Q: What is the target?

A: Protein obstructor-E from Thoracicalcarea, or possibly one domain of it. Every structure and outcome discussed here is computed, and none is measured.

Q: The target sequence is: MTAAQTTVFAALLATAAAQLSGCEYSEGVQTYPDPTSCDQYYKCTNGTLTQERCENGLLYSGTGAVHEHCAYYWNVDCGDRPNELKASRDGGACPYSFGLFPSGEGCTDYFVKCAYGQPQPELCAEGLAYDERTHSCNWPDLLPECSVGDAEQLVGYSCPEKIPASSASLRFGQFPRFATGQCDRLVTCVNYYPRLTRCEEGTAVDENSLTCVDAALVPGCGYQ

The starting design, a 64-residue minibinder, is: MIRRYELGDFYLIKEDGKYQLVNKNNELIFEADSYSEVERKLLDKEPHLVNALIEKQGQIQFDR

Predicted starting complex, target first:
């Protein structure tokens, strides 16, 4: 390293430290990343500077928050900031104090939401299963741990093996669509996995188009 | 947040629960206020994209 490279590096660190040591505004709350750790940040509260640390399982986020100014680790891009949170797991019912965790092995329709180390079961929306890869619920056909039979049980529908060539179901290409007889539910079959789709509030299934339309336009479904 | 999804040679842009389908040249094909409206308009205007839409439906509907 040359002296010039060392001076530039030190100047960049000094500039960041100087900015964080003096609050830019005398009122309100502003937060700034800590360049030395992704789970820490600086906070100006009415001109008073403090250094803060996210709860276990969370990292500093400038745009979305689970708790205070911190978000789940999978929603935060740390950039060049060190992220040691992913390496620090302990045992117990909540591997981190905050997080979303699977309820068990296999294809399940609920997960465990942890806050302050306290586990709470959360149910996926109807027809969905928990996907730890994305920390969210999704259709069973997208999840390698879910079989067709698992999806059939979660949705309450079995995809037919043969469909007439003139069926409106085939307007959806290789993913045929079916009405179930209920006003607010459609099933799309993806490789024989039933995928449940709920109509938005105020809409109902139009059996001619197999899409959700204004409920007032569907006989017998105007009260949705 | 603005999300962009490739549907063949087109892009579906999602912003604040509203949708726009644009082509490669950024020309607007349609706008929609819900996923169901995207499906209806796509079936009407660009039906060849329906498989791509369904393959990405989870990402499109569940992205926050």
């Amino acid at each position: 390293m040359t002296a010039a490279q060392t001076t530039v590096f030190a100047a960049l660190l000094a500039t960041a430290a100087a900015q964080l040591s003096g609050c830019e505004y005398s009122e309100g709350v502003q937060t700034y990343p800590d360049p030395t750790s992704c789970d820490q940040y600086y906070k100006c509260t009415n001109g008073t500077l403090t250094q803060e640390r996210c709860e276990n399982g969370l990292l500093y986020s400038g745009t979305g928050a689970v708790h205070e100014h911190c978000a789940y680790y999978w929603n935060v891009d740390c950039g060049d900031r060190p992220n040691e949170l992913k390496a620090s797991r302990d045992g117990g019912a909540c591997p981190y104090s905050f997080g979303l965790f699977p309820s068990g092995e296999g294809c399940t329709d609920y997960f465990v939401k942890c806050a302050y180390g306290q586990p709470q079961p959360e149910l996926c929306a109807e027809g969905l299963a928990y996907d730890e890869r994305t920390h969210s619920c999704n259709w069973p056909d997208l999840l390698p741990e879910c079989s067709v039979g698992d999806a059939e049980q979660l949705v309450g529908y079995s995809c037919p093996e043969k469909i007439p060539a003139s069926s409106a179901s085939l307007r959806f290409g290789q993913f045929p669509r079916f009405a179930t007889g209920q006003c607010d539910r459609l099933v799309t079959c993806v490789n024989y996995y039933p995928r449940l789709t709920r109509c938005e509030e105020g809409t109902a299934v139009d059996e001619n188009s197999l899409t959700c339309v204004d409920a007032a336009l569907v006989p017998g479904c105007g009260y949705q | 947040m603005i999300r962009r999804y490739e549907l063949g040679d087109f892009y579906l842009i999602k912003e604040d629960g509203k949708y726009q389908l644009v082509n490669k040249n950024n020309e607007l094909i349609f706008e929609a206020d819900s996923y169901s409206e995207v499906e209806r308009k796509l079936l009407d205007k660009e039906p060849h994209l329906v498989n791509a839409l369904i393959e990405k439906q989870g990402q499109i509907q569940f992205d926050r």

Where does it sit?

A: On a site mixing aromatic rings and arginines. In the binder's first helix, E39 forms a salt bridge with target R177, R40 hydrogen-bonds to the backbone of target C212, and L43 rests on target F172. Its second helix lies across the target's F172, Q174, F175, R195 and W139.

Q: Up, down, or flat: binding after the binder mutations I54→T and E55→L?

A: Up, as predicted, so this mutant becomes the running best. In the second helix, T54 loses isoleucine's contact with target F172 but keeps target F175 and the backbone hydrogen bond to target R195. L55 gives up a hydrogen bond to target Q174 and stays against F175, a ring that may suit leucine better than glutamate. Elsewhere, binder R40 gains a hydrogen bond to target T211, while binder S36 and N51 let go of target E200 and F175, respectively. Neither mutation can be credited alone.

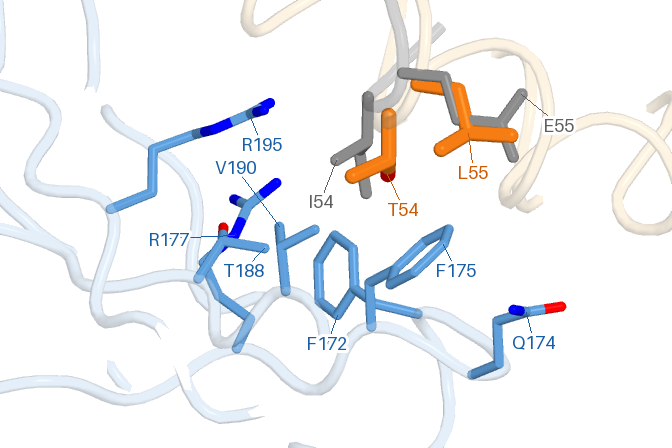
I54→T and E55→L near target F172, Q174, F175 and R195, with old side chains gray, new ones orange and target residues blue. In every panel, a dashed line is a polar contact in that particular model; the discussion ignores those that don't recur across predictions.

Q: Claim: the V50→G, F62→H mutant is a better binder than the running best. Agree or disagree?

A: Disagree; it is predicted to bind far worse. Binder V50 leans on target F172, which glycine hardly reaches, and H62 fails to keep phenylalanine's hold on target W139. Binder T54 also loses its bond to target R195, and binder Q57 leaves W139. Stripping hydrophobic contacts from both ends probably loosens the second helix.

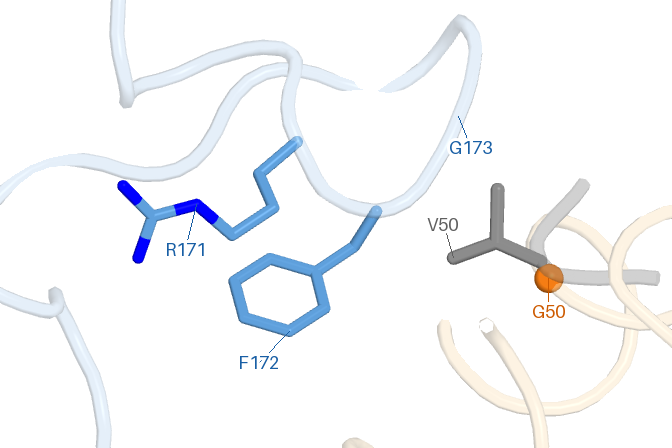
V50→G beside target R171, F172 and G173.

Q: Does N51→D strengthen how the binder holds onto the target?

A: No, predicted binding gets weaker. This second-helix residue still touches target Q174 and bonds to its backbone, and aspartate even adds a hydrogen bond to Q174 and contact with target F175. The contacts don't explain the loss, though partly burying a charge may be costly.

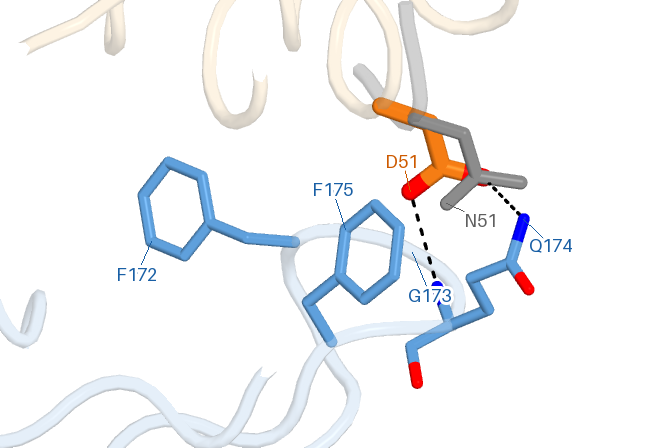
N51→D beside target Q174 and F175.

Q: Are Q57→V and Q61→Y likely to make the binder stickier?

A: No, it is expected to be far less sticky. In the running best, binder Q57 lies against target W139, while Q61, a helical turn along, only grazes target W139 and T197. The mutant cannot be placed reliably, so its contacts are unknown and either mutation could be responsible.

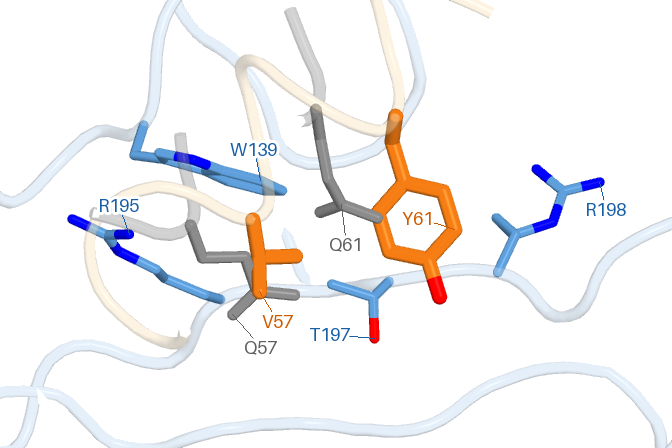
Q57→V and Q61→Y near target W139, R195 and T197.

Q: Explain how Q57→E changes binding.

A: It boosts predicted binding, and E57 joins the running best. Glutamate rests on target W139 just as glutamine does, and binder R40 picks up contact with target S209. The two side chains have similar shapes, so the benefit may come from a negative charge near the site's arginines.

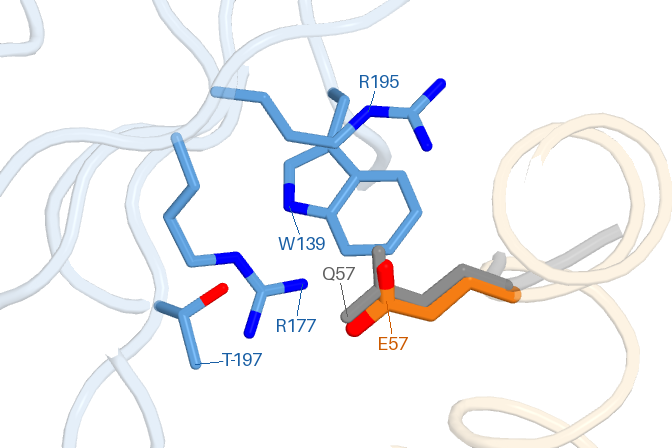
Q57→E near target W139, R177 and R195.

Q: After E31→S and E57→M, is binding up, down, or flat?

A: Down, in the prediction. Binder position 31, on the fourth strand, has no lasting contact with the target before or after. M57 stays on target W139 but carries no charge, and binder R40 loses target S209. Position 57 is the likelier cause, though this pair alone cannot show that.

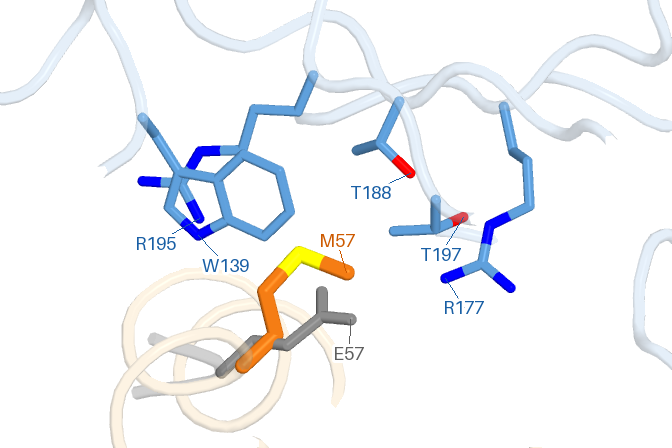
E57→M near target W139, R195 and T197.

Q: Claim: E57→M by itself beats the running best. Agree or disagree?

A: Disagree; modelled binding is worse, so a loss occurs even without E31→S. Methionine touches target T197 as well as W139, and binder N51 gains target F175, while binder R40 again loses target S209. The added packing apparently cannot make up for glutamate's charge.

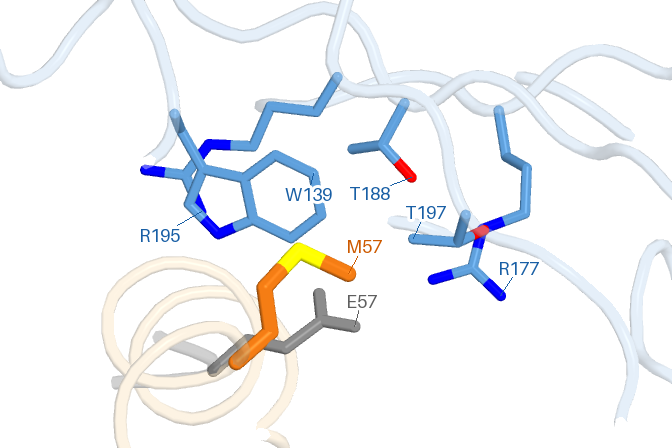
E57→M alone, with target W139, R177, R195 and T197.

Q: Do R40→L and L43→M strengthen the binder's hold?

A: No, computed binding gets far weaker, with no dependable arrangement for the complex. Both mutations lie in the first helix. Binder R40 sits against target S209 and T211 and hydrogen-bonds to T211 and the C212 backbone, bonds a leucine side chain cannot make. Replacing L43 may also disturb its fit against target F172.

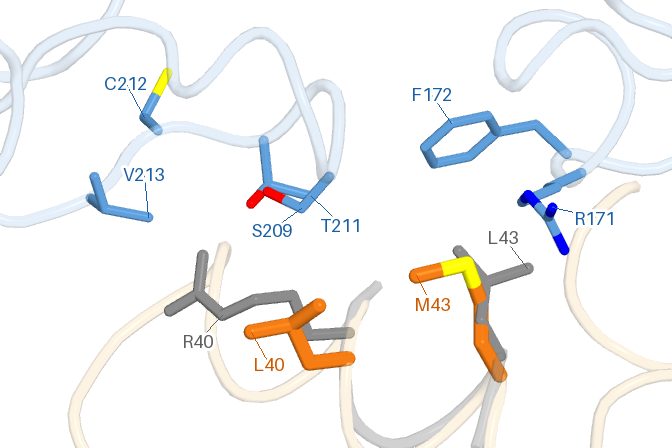
R40→L and L43→M near target F172, T211 and C212.

Q: Is E39→F with T54→W likely to make it stickier?

A: No, likely far less sticky, and the prediction settles on no clear placement. Phenylalanine cannot replace binder E39's salt bridge to target R177. Tryptophan may also be too bulky for the spot T54 fills beside target F175 and R195. The two effects cannot be separated here.

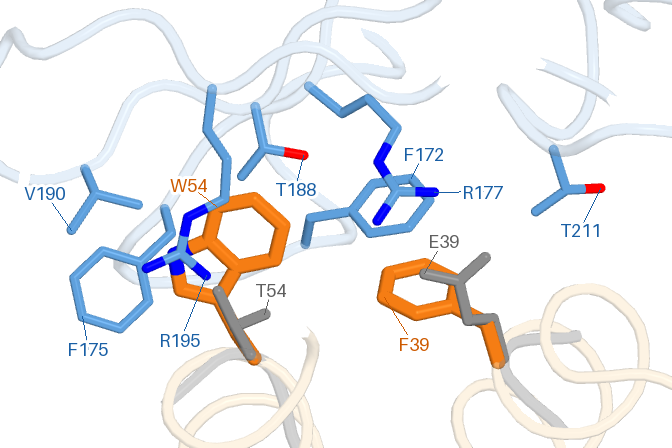
E39→F and T54→W, overlaid on the earlier design's pose, near target F175, R177 and R195.

Q: Briefly, how does combining N51→D and E57→M change binding?

A: It erodes predicted binding severely. Binder D51 again adds a bond to target Q174 and contact with F175, M57 adds target T197, and R40 loses target S209. Each mutation is unfavorable alone, and their costs seem to accumulate despite the extra contacts.

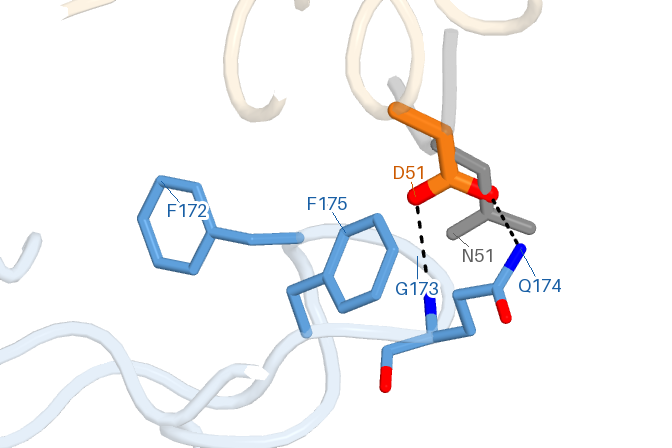
N51→D with target F172, Q174 and F175.

Q: Up, down, or flat: binding after E39→R?

A: Far down, by prediction, with no trustworthy bound structure. Binder E39 pairs with the positive target R177. Reversing its charge removes that salt bridge and presumably sets two arginines repelling each other.

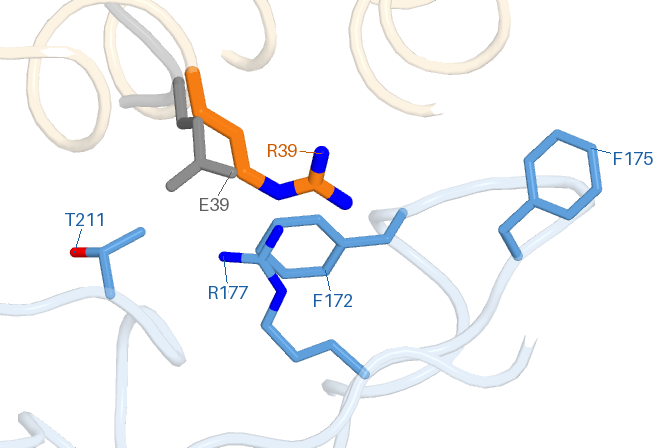
E39→R, overlaid on the earlier design's pose, near target R177 and T211.

Q: Claim: the R40→F, V50→F mutant outdoes the running best. Agree or disagree?

A: Disagree; it is expected to bind far worse, and its position on the target is uncertain. A phenyl ring cannot supply binder R40's hydrogen bonds to target T211 and C212. F50 might crowd target F172 where valine fits, but its share of the loss is unknown.

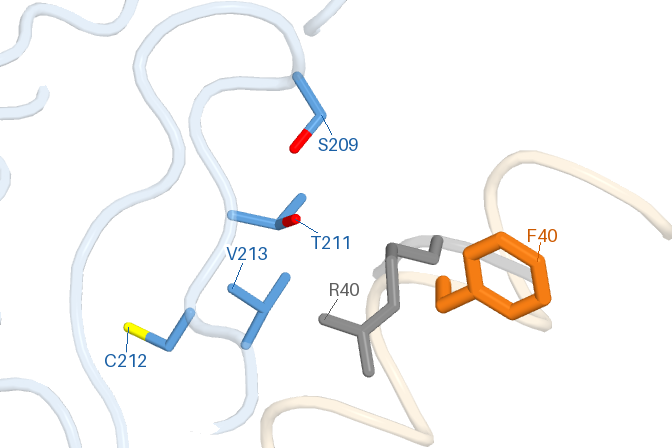
R40→F beside target S209, T211 and C212.

Q: Does R40→Y alone strengthen the hold?

A: No, modelled binding gets far weaker, again without a reliable placement. Tyrosine can hydrogen-bond, but its rigid ring and single hydroxyl probably cannot mimic the way binder R40's flexible, charged side chain reaches both target T211 and the C212 backbone.

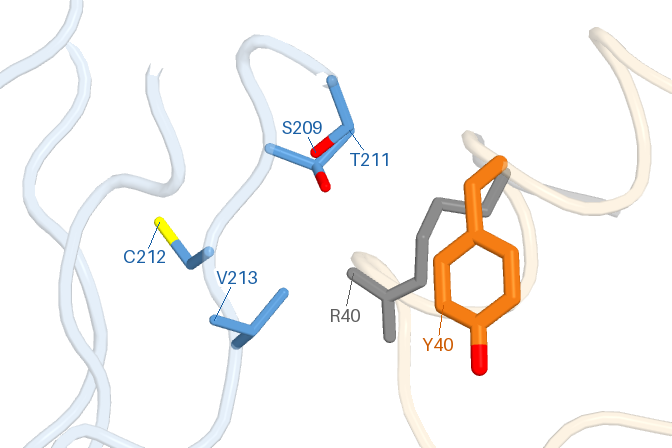
R40→Y beside target T211, C212 and V213.

Q: Are R40→D and R64→K likely to make the binder stickier?

A: No, the prediction is far less sticky, and no convincing complex emerges. Binder R64, in a loop, has no persistent target contact in the running best, and lysine keeps its charge. Suspicion therefore falls on D40, which is short, negative and unable to donate arginine's hydrogen bonds.

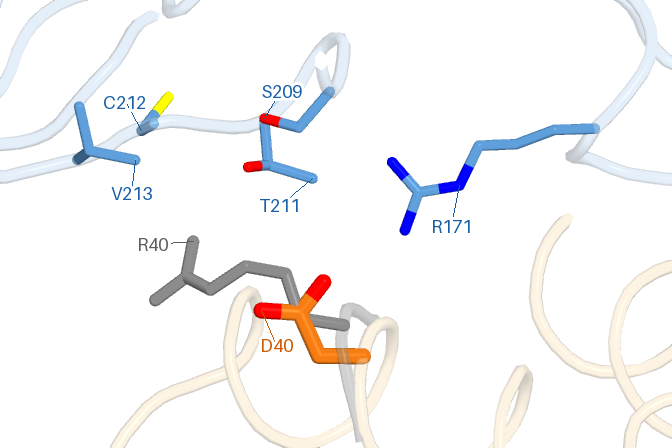
R40→D near target S209, T211 and C212.

Q: How do V50→I and Q59→E change binding?

A: They boost predicted binding, and both enter the running best. In the second helix, I50 keeps valine's contact with target F172, while position 59 has no stable partner on the target either way. Isoleucine's extra carbon may fit the ring more snugly, or the added negative charge may help, but the contacts don't say which.

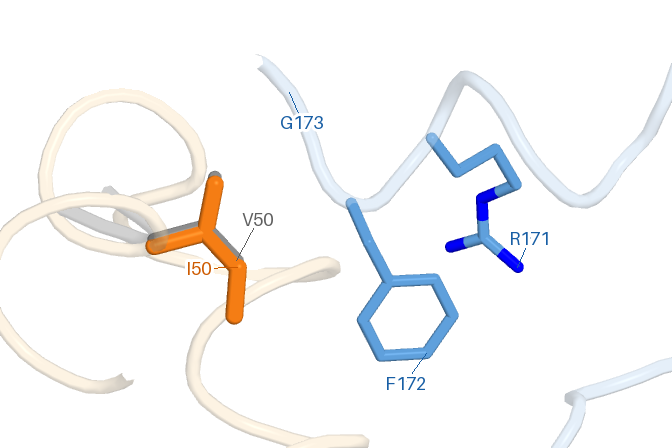
V50→I beside target R171, F172 and G173.

Q: Which design is best overall?

A: The one carrying V50→I, I54→T, E55→L, Q57→E and Q59→E. It is predicted to bind far better than the start, with a confidently modelled interface. Its sequence is: MIRRYELGDFYLIKEDGKYQLVNKNNELIFEADSYSEVERKLLDKEPHLINALTLKEGEIQFDR

In this complex, binder E57 forms a salt bridge with target R195, consistent with its charge mattering. Binder S36 bonds to the backbone of target C212, and binder R64 now bonds to target S136, N138 and the C137 backbone.

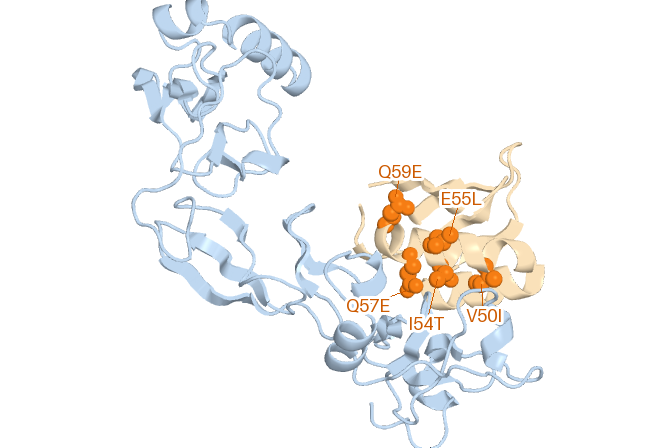
The whole final complex, with the target pale blue, the binder pale orange and side chains that differ from the start as orange spheres.

Q: So what does this target want from a binder?

A: The predictions favor two polar anchors on the binder's first helix: glutamate at 39 for target R177, and arginine at 40 for target T211 and C212. On the second helix, they favor neutral asparagine at 51 against target Q174 and glutamate at 57 near target R195.

They also favor covering the target's rings: binder L43 and I50 on F172, T54 and L55 on F175, and F62 on W139. Those choices are less certain, since each position changes only alongside another.

They disfavor reversing the charge at 39, replacing R40, aspartate at 51 and methionine at 57, and probably stripping the hydrophobic side chains from 50 and 62. At 51 and 57, a suitable charge appears to matter more than extra contacts.